# Shaping a minibinder for a ribosome hibernation factor

Our target is the ribosome hibernation promoting factor from Desulfurobacteriaceae: MAQLKLNLIGHGIDLTGAIKQTLEEKFKRLEKYLGDDERREVFADVIVNKEKYRSSVEIIIYNVFDHTLRIKKETDDLYTAVDYVVDAAEKQLRRLKDKVKTASKKEAQRTKRQITLVEEEVVEKPIEIVEVEPELYKPITVEDAVLKLLGSKREFVVFCNAETGNAAVVYKRKDGNIGLIEMPSCR

Our starting design is a three-helix minibinder of 68 residues: SDEKEILRRELASIAEYVRRNFGPNSPLMQLVSLAFELIGRADDDDDDNADSAQELIDIIKFLIAQQQ

The predicted pose of the binder on its target:
Amino acid sequence: MAQLKLNLIGHGIDLTGAIKQTLEEKFKRLEKYLGDDERREVFADVIVNKEKYRSSVEIIIYNVFDHTLRIKKETDDLYTAVDYVVDAAEKQLRRLKDKVKTASKKEAQRTKRQITLVEEEVVEKPIEIVEVEPELYKPITVEDAVLKLLGSKREFVVFCNAETGNAAVVYKRKDGNIGLIEMPSCR
Amino acid sequence: SDEKEILRRELASIAEYVRRNFGPNSPLMQLVSLAFELIGRADDDDDDNADSAQELIDIIKFLIAQQQ
Repeated sequence: MAQLKLNLIGHGIDLTGAIKQTLEEKFKRLEKYLGDDERREVFADVIVNKEKYRSSVEIIIYNVFDHTLRIKKETDDLYTAVDYVVDAAEKQLRRLKDKVKTASKKEAQRTKRQITLVEEEVVEKPIEIVEVEPELYKPITVEDAVLKLLGSKREFVVFCNAETGNAAVVYKRKDGNIGLIEMPSCR
Repeated sequence: SDEKEILRRELASIAEYVRRNFGPNSPLMQLVSLAFELIGRADDDDDDNADSAQELIDIIKFLIAQQQ
């Protein structure tokens, strides 16, 4: 198994020894998905940003299966965000590993220039996963989402509409009214 | 600024993808329009609007992936 080397960066929070140990323990399980070369070191940055009501966690894993993997989650609870990032990273590492096994038959030479997944994979190509996932696990009503929007400094709130089961966005219109945009599914 | 122009260019690419694959009247296209508005609201020193626009762009990408 390759070795995962973490660089832990905190903004708005002091990463104490207890927090660092917890982060290292939670991200350690990713080592089994990084490939089988025990001599290989895989570097990752873990960026924790804590503000008054928001915590975000981002991991950037460099040069894994010829990709740079970037995952960011934001919640009102730091360790919930960490757990979401770890779960998403595991999922994406499995997907990347499976792609490499399949691609080695057909397109091995095309993959050496995959350094930024977010920006270069949008135009005329399948969307690569950048796991900035809103918190959709607990459905709320449109009224509750509007109250969250008005009680915060945010320009929009993404939520699962408890009445329809759809992903939805409420936002502040320029005219002072609230707009609602509703998607087909939360899943 | 250069950051706003980078965001607009990325969003224009997303907008074309959404228009072709989901239609010009889709909810995803409405989110694209909202993202353009947030970019337009970003003042020189107002990082909150640029951050909101980037966050919404990332959410649009996530929702696109869910629909496929």

At the outset, binder helices 2 and 3 cover a hydrophobic patch on the target's strands: F156, V158, V169, Y171 and I181, bordered by the charged R154 and E155. Every structure and outcome here is computed, and none is measured. Each step modifies the best design so far, which we call the baseline.

## Step 1: L56Y/I59Y

Binder L56 and I59 both rest on target F156, and I59 also meets V158. Changing both to tyrosine is predicted to hurt binding. No reliable pose emerges; perhaps two large rings overcrowd the patch.

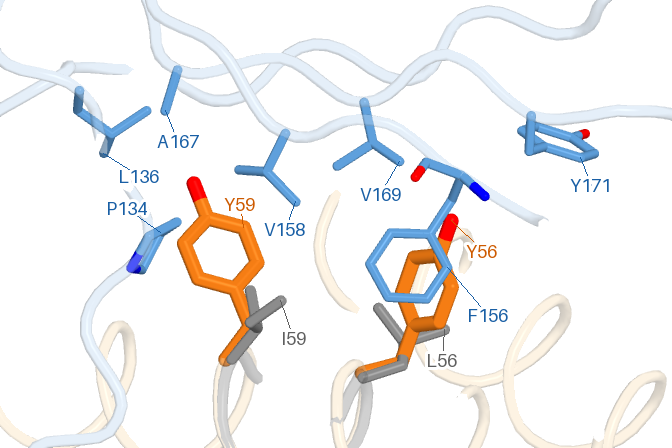
L56Y/I59Y near target F156 and V158, with old side chains gray, new ones orange and target residues blue. Throughout, dashed lines are the polar contacts of just the one model drawn; some don't hold up in repeat predictions, and the text doesn't count them.

## Step 2: L34M/L38N

On helix 2, L34 leans on target Y171, and L38 on target E155 and F156. According to the prediction, L34M/L38N binds worse than the baseline. Its placement is uncertain. Small, polar asparagine may cover F156 poorly, though the methionine could also contribute.

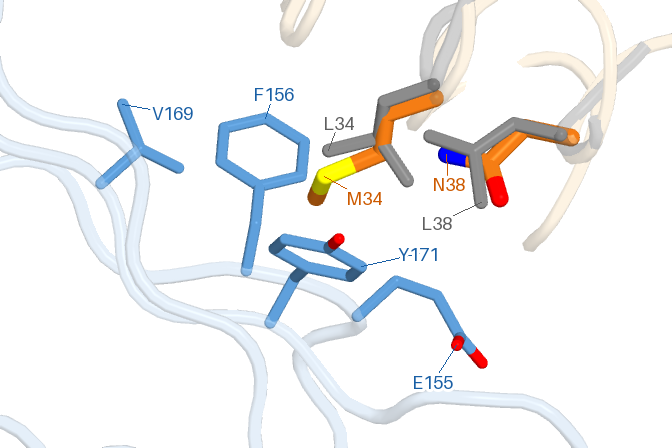
L34M/L38N beside target E155, F156 and Y171.

## Step 3: S13G/Q30R

Binder S13 touches target V123, and Q30 touches target I181. Set against the baseline, S13G/Q30R computes as about equivalent. Without a trustworthy pose we cannot say why, and we keep the starting design.

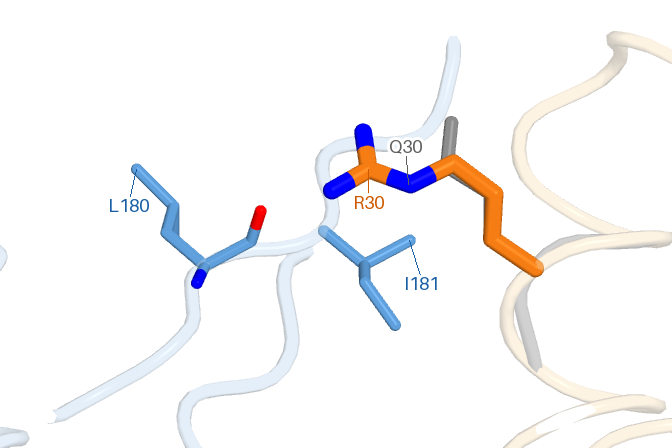
Q30R beside target L180 and I181.

## Step 4: E10R/K61A

E10, on helix 1, has no steady partner, while K61, on helix 3, lies against target I127. Given E10R/K61A, the binder is expected to bind better, and this becomes our baseline.

The pose shifts. R10 meets target N7, and A61 grazes target I9, D45 and Y62. Binder R41 loses its hydrogen bond to the target's K172 backbone, and Q66 and Q67 leave target R187 and P184. Arginine's reach and alanine's small size may let the binder settle against the target's N-terminal strands, but we cannot divide the credit.

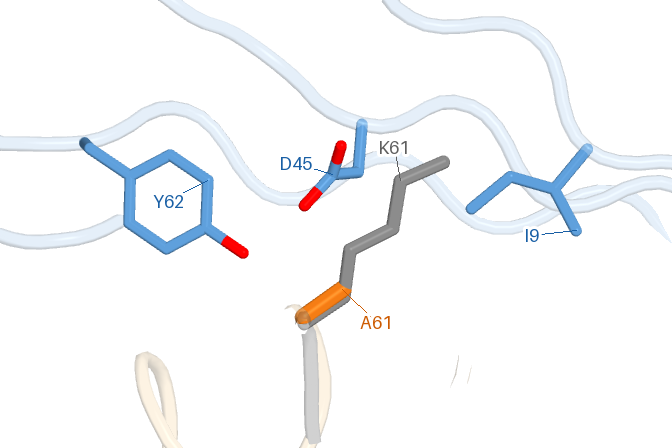
K61A among target I9, D45 and Y62.

## Step 5: R10H/I64V

Binder R10 now rests on target N7, and I64 brushes target Y62. Introducing R10H/I64V lowers the predicted affinity. The pose is unreliable, but both replacements are shorter and may fail to reach those strands.

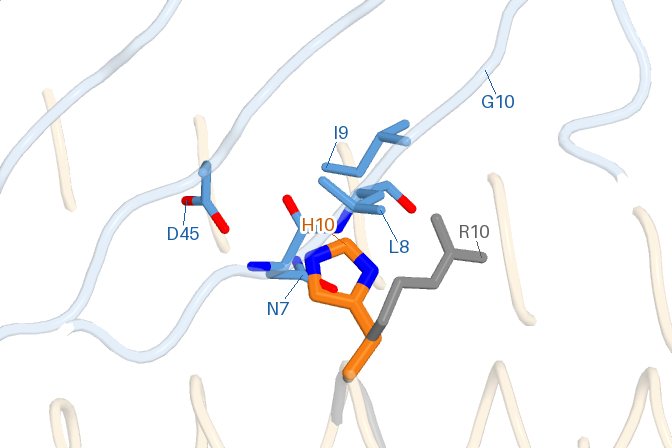
R10H near target N7, I9 and D45.

## Step 6: Q30E/L31D

Back on helix 2, Q30 contacts target I181, and L31 nestles against target V169, I181 and M183. After Q30E/L31D, the binder is predicted to bind far more loosely, with no dependable placement. Burying a carboxylate among hydrophobic side chains is costly, so I suspect D31, although E30 adds charge too.

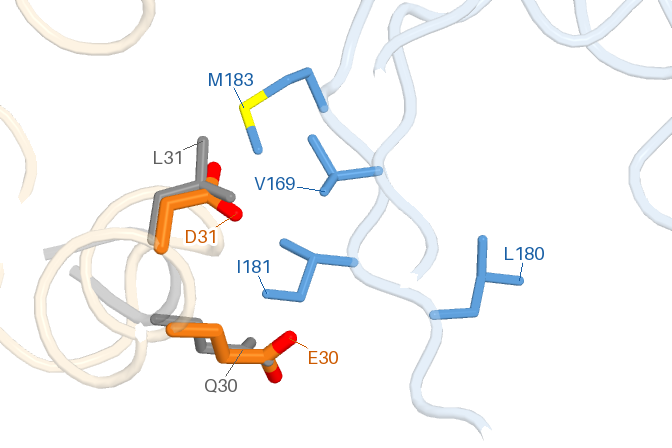
Q30E/L31D facing target V169, I181 and M183.

## Step 7: R10K/L56I

Here are two conservative swaps, at binder R10, on target N7, and L56, on target F156. The R10K/L56I change hurts predicted binding and leaves the pose in doubt. Charge and hydrophobicity are preserved, which suggests that shape matters at one position or both.

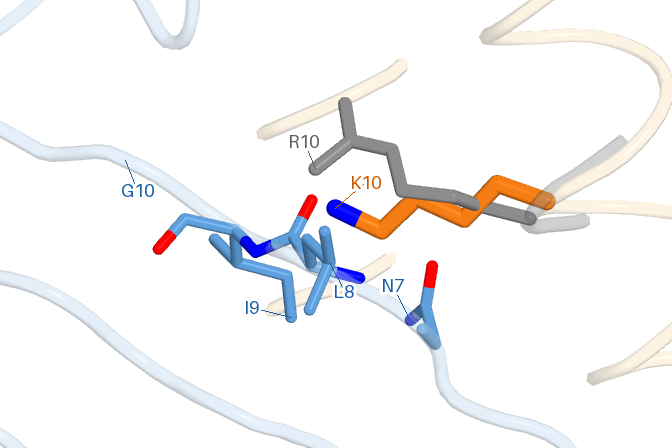
R10K near target N7 and I9.

## Step 8: S52H/L56I

We pair that same swap over target F156 with a change at binder S52, which touches target E155. By the prediction, S52H/L56I binds far worse than the baseline. We get no credible pose. Both L56I variants lose ground, so beta branching may fit this helix position badly, and the bulky histidine may add a penalty. Neither is tested alone.

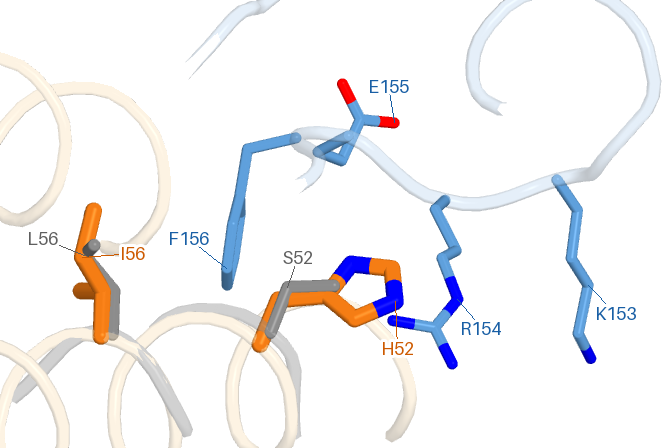
S52H/L56I beside target R154, E155 and F156.

## Step 9: E16G/E55D

Binder E16 has no steady contact; E55 lies on target F156, near the like-charged target E133. Compared with the baseline, E16G/E55D computes as far worse. Its contacts cannot be assigned with confidence. Glycine may destabilize helix 1, and the shorter aspartate may cover less of F156.

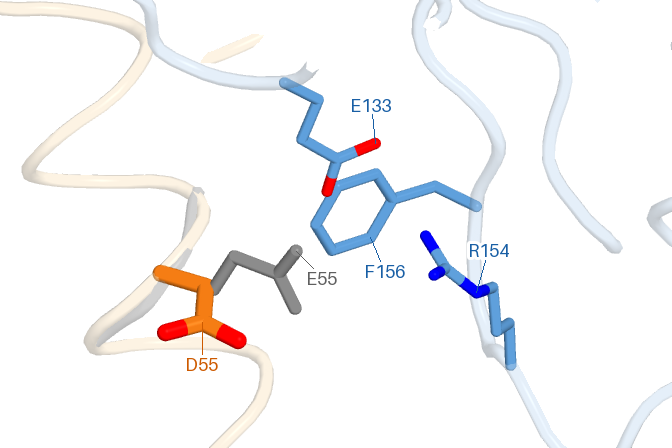
E55D among target E133, R154 and F156.

## Step 10: L38Y/I59T

Binder L38 contacts target E155 and F156, while I59 contacts target V132, F156 and V158. With L38Y/I59T, the binder is expected to bind far better, and we carry both changes forward.

Y38 keeps leucine's partners and adds a hydrogen bond to the target's E155 backbone. T59 retains only V158. Elsewhere, binder R10 gains a hydrogen bond to target N7, and I64 settles onto target I60. Tyrosine plausibly suits the patch's edge, offering a ring for packing and a hydroxyl for the backbone, though threonine's share remains unknown.

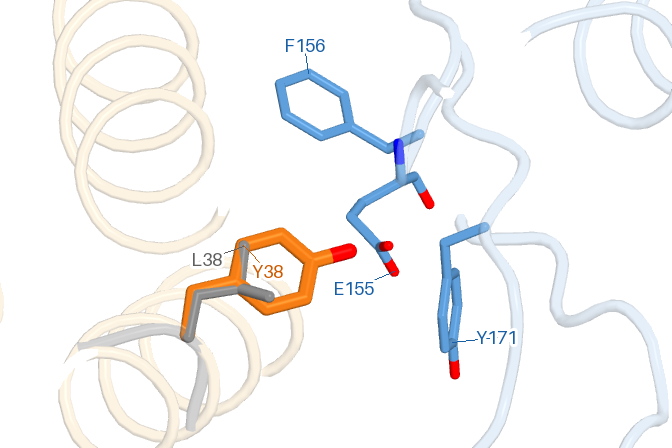
L38Y with target E155, F156 and Y171.

## Step 11: L31V/L34Q

Binder L31 sits on target V169 and I181, and L34 on target Y171. Introducing L31V/L34Q severely compromises the modelled affinity.

V31 keeps only V169, and Q34 moves to target A167. The pose shifts: despite some new contacts, binder P27 leaves target E182 and M183, and R10 loses its hydrogen bond. The two leucines probably help hold helix 2 in register, which a shorter and a more polar side chain together fail to do.

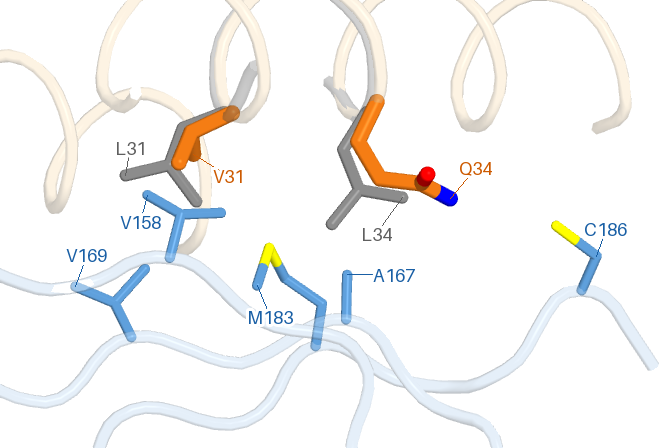
L31V/L34Q near target A167, V169 and M183.

## Step 12: N21E/N25D

Neither N21, on helix 1, nor N25, in the following loop, steadily touches the target. After N21E/N25D, the binder is predicted to bind much as before, so the baseline stands. Both acids stay clear of the interface, which may explain the tolerance, although binder R10's hydrogen bond disappears.

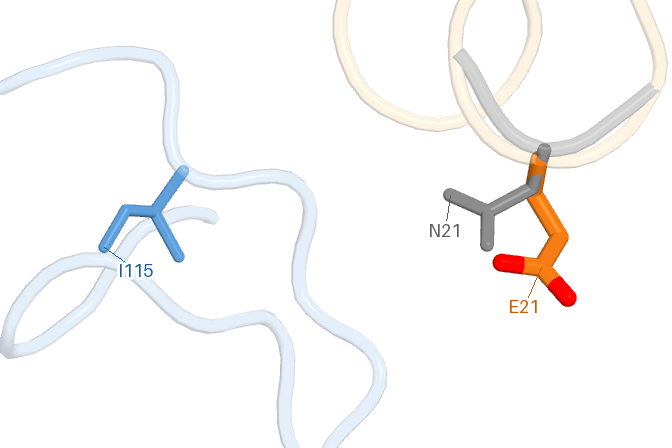
N21E with target I115.

## Step 13: S52P/Q68N

Binder S52 touches target E155, and the terminal Q68 skims target K72. The S52P/Q68N change is predicted to be roughly neutral and is not kept. P52 still meets E155, and N68 skims target R70. Proline is probably tolerated because it sits near the start of helix 3.

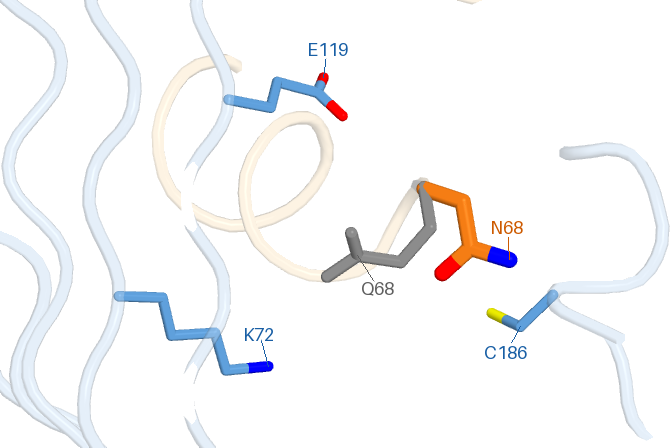
Q68N with target K72, E119 and C186.

## Step 14: E5R/Q30R

Binder E5 lacks a steady partner, and Q30 rests on target I181. The prediction has E5R/Q30R binding far worse than the baseline.

R5 remains free and R30 still meets I181, but the pose shifts and binder R10 loses its hydrogen bond. That bond also vanishes in step 12 without evident cost, so these contacts do not explain the drop.

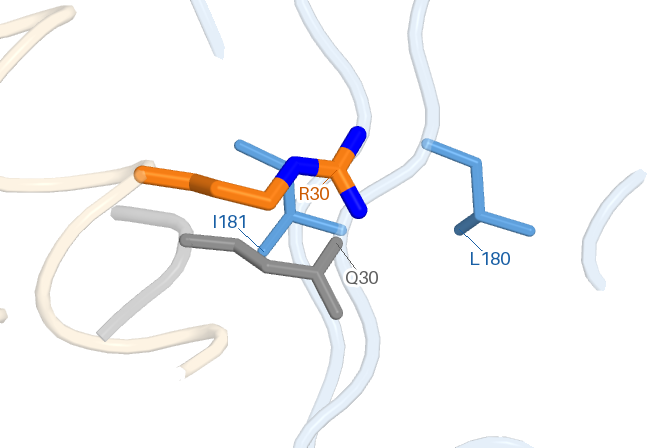
Q30R next to target L180 and I181.

## Step 15: E37D/N49M

E37, on helix 2, only brushes target K174, and N49, on helix 3, has no regular contact. Against the baseline, E37D/N49M computes as worse.

Yet D37 forms salt bridges with target R40 and K174 and touches N63, while M49 meets target E155. These contacts belong to a different pose, which may fit less well overall.

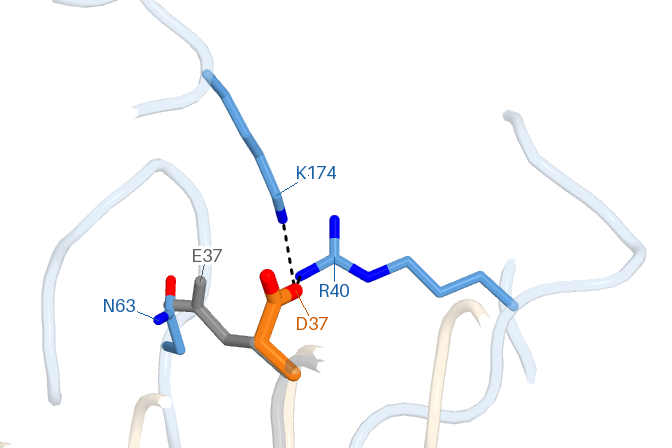
E37D among target R40, N63 and K174.

## Step 16: I6Y/S52P

Binder I6 lies on target F43, and S52 on target E155. Given I6Y/S52P, the binder is expected to bind about the same, so we keep the baseline.

Y6 holds F43, reaches target K5 and hydrogen bonds to target N7. P52 keeps E155, and binder R9 gains packing against target E41. The additions may merely offset the cost of displacing water.

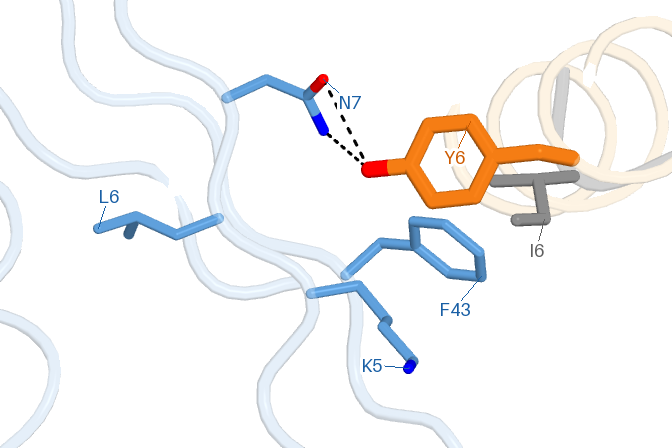
I6Y beside target K5, N7 and F43.

## What this target wants

Our best design, predicted to bind far better than the start, carries E10R/L38Y/T59 in place of I59/K61A: SDEKEILRRRLASIAEYVRRNFGPNSPLMQLVSLAFEYIGRADDDDDDNADSAQELIDTIAFLIAQQQ

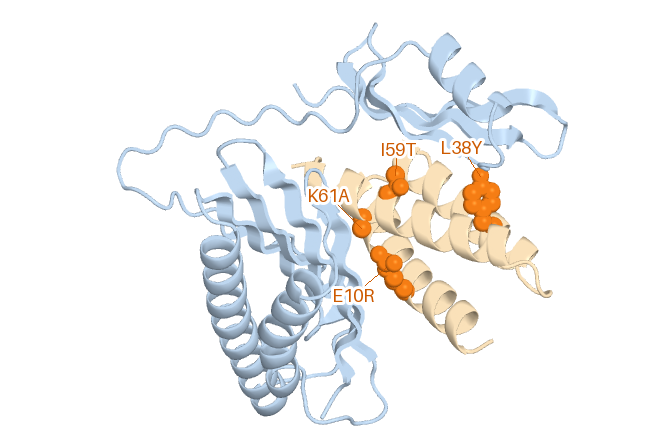
The whole complex, with target pale blue, binder pale orange and the side chains from E10R/L38Y/I59T/K61A as orange spheres.

The predictions favor a binder that spans two surfaces. On the first, leucines at binder positions 31, 34 and 56 cover target V169, I181, Y171 and F156. Binder Y38 reaches the target's E155 backbone, and a compact T59 meets target V158. Around them, binder R41 and E55 pair with target E155 and R154.

On the N-terminal strands, the predictions favor arginine at binder position 10, against target N7, F43 and D45, together with alanine at 61. Binder I6, I14, Y17, F62 and I64 add hydrophobic and aromatic packing across target F43, Y62, I47 and I60.

Because the changes come in pairs, our warnings are inferences. The predictions disfavor charging or trimming the helix 2 leucines or making them polar, crowding binder positions 56 and 59 with rings, branching at 56 with isoleucine, and shortening R10 or E55. They favor keeping both surfaces seated over collecting extra contacts in another pose.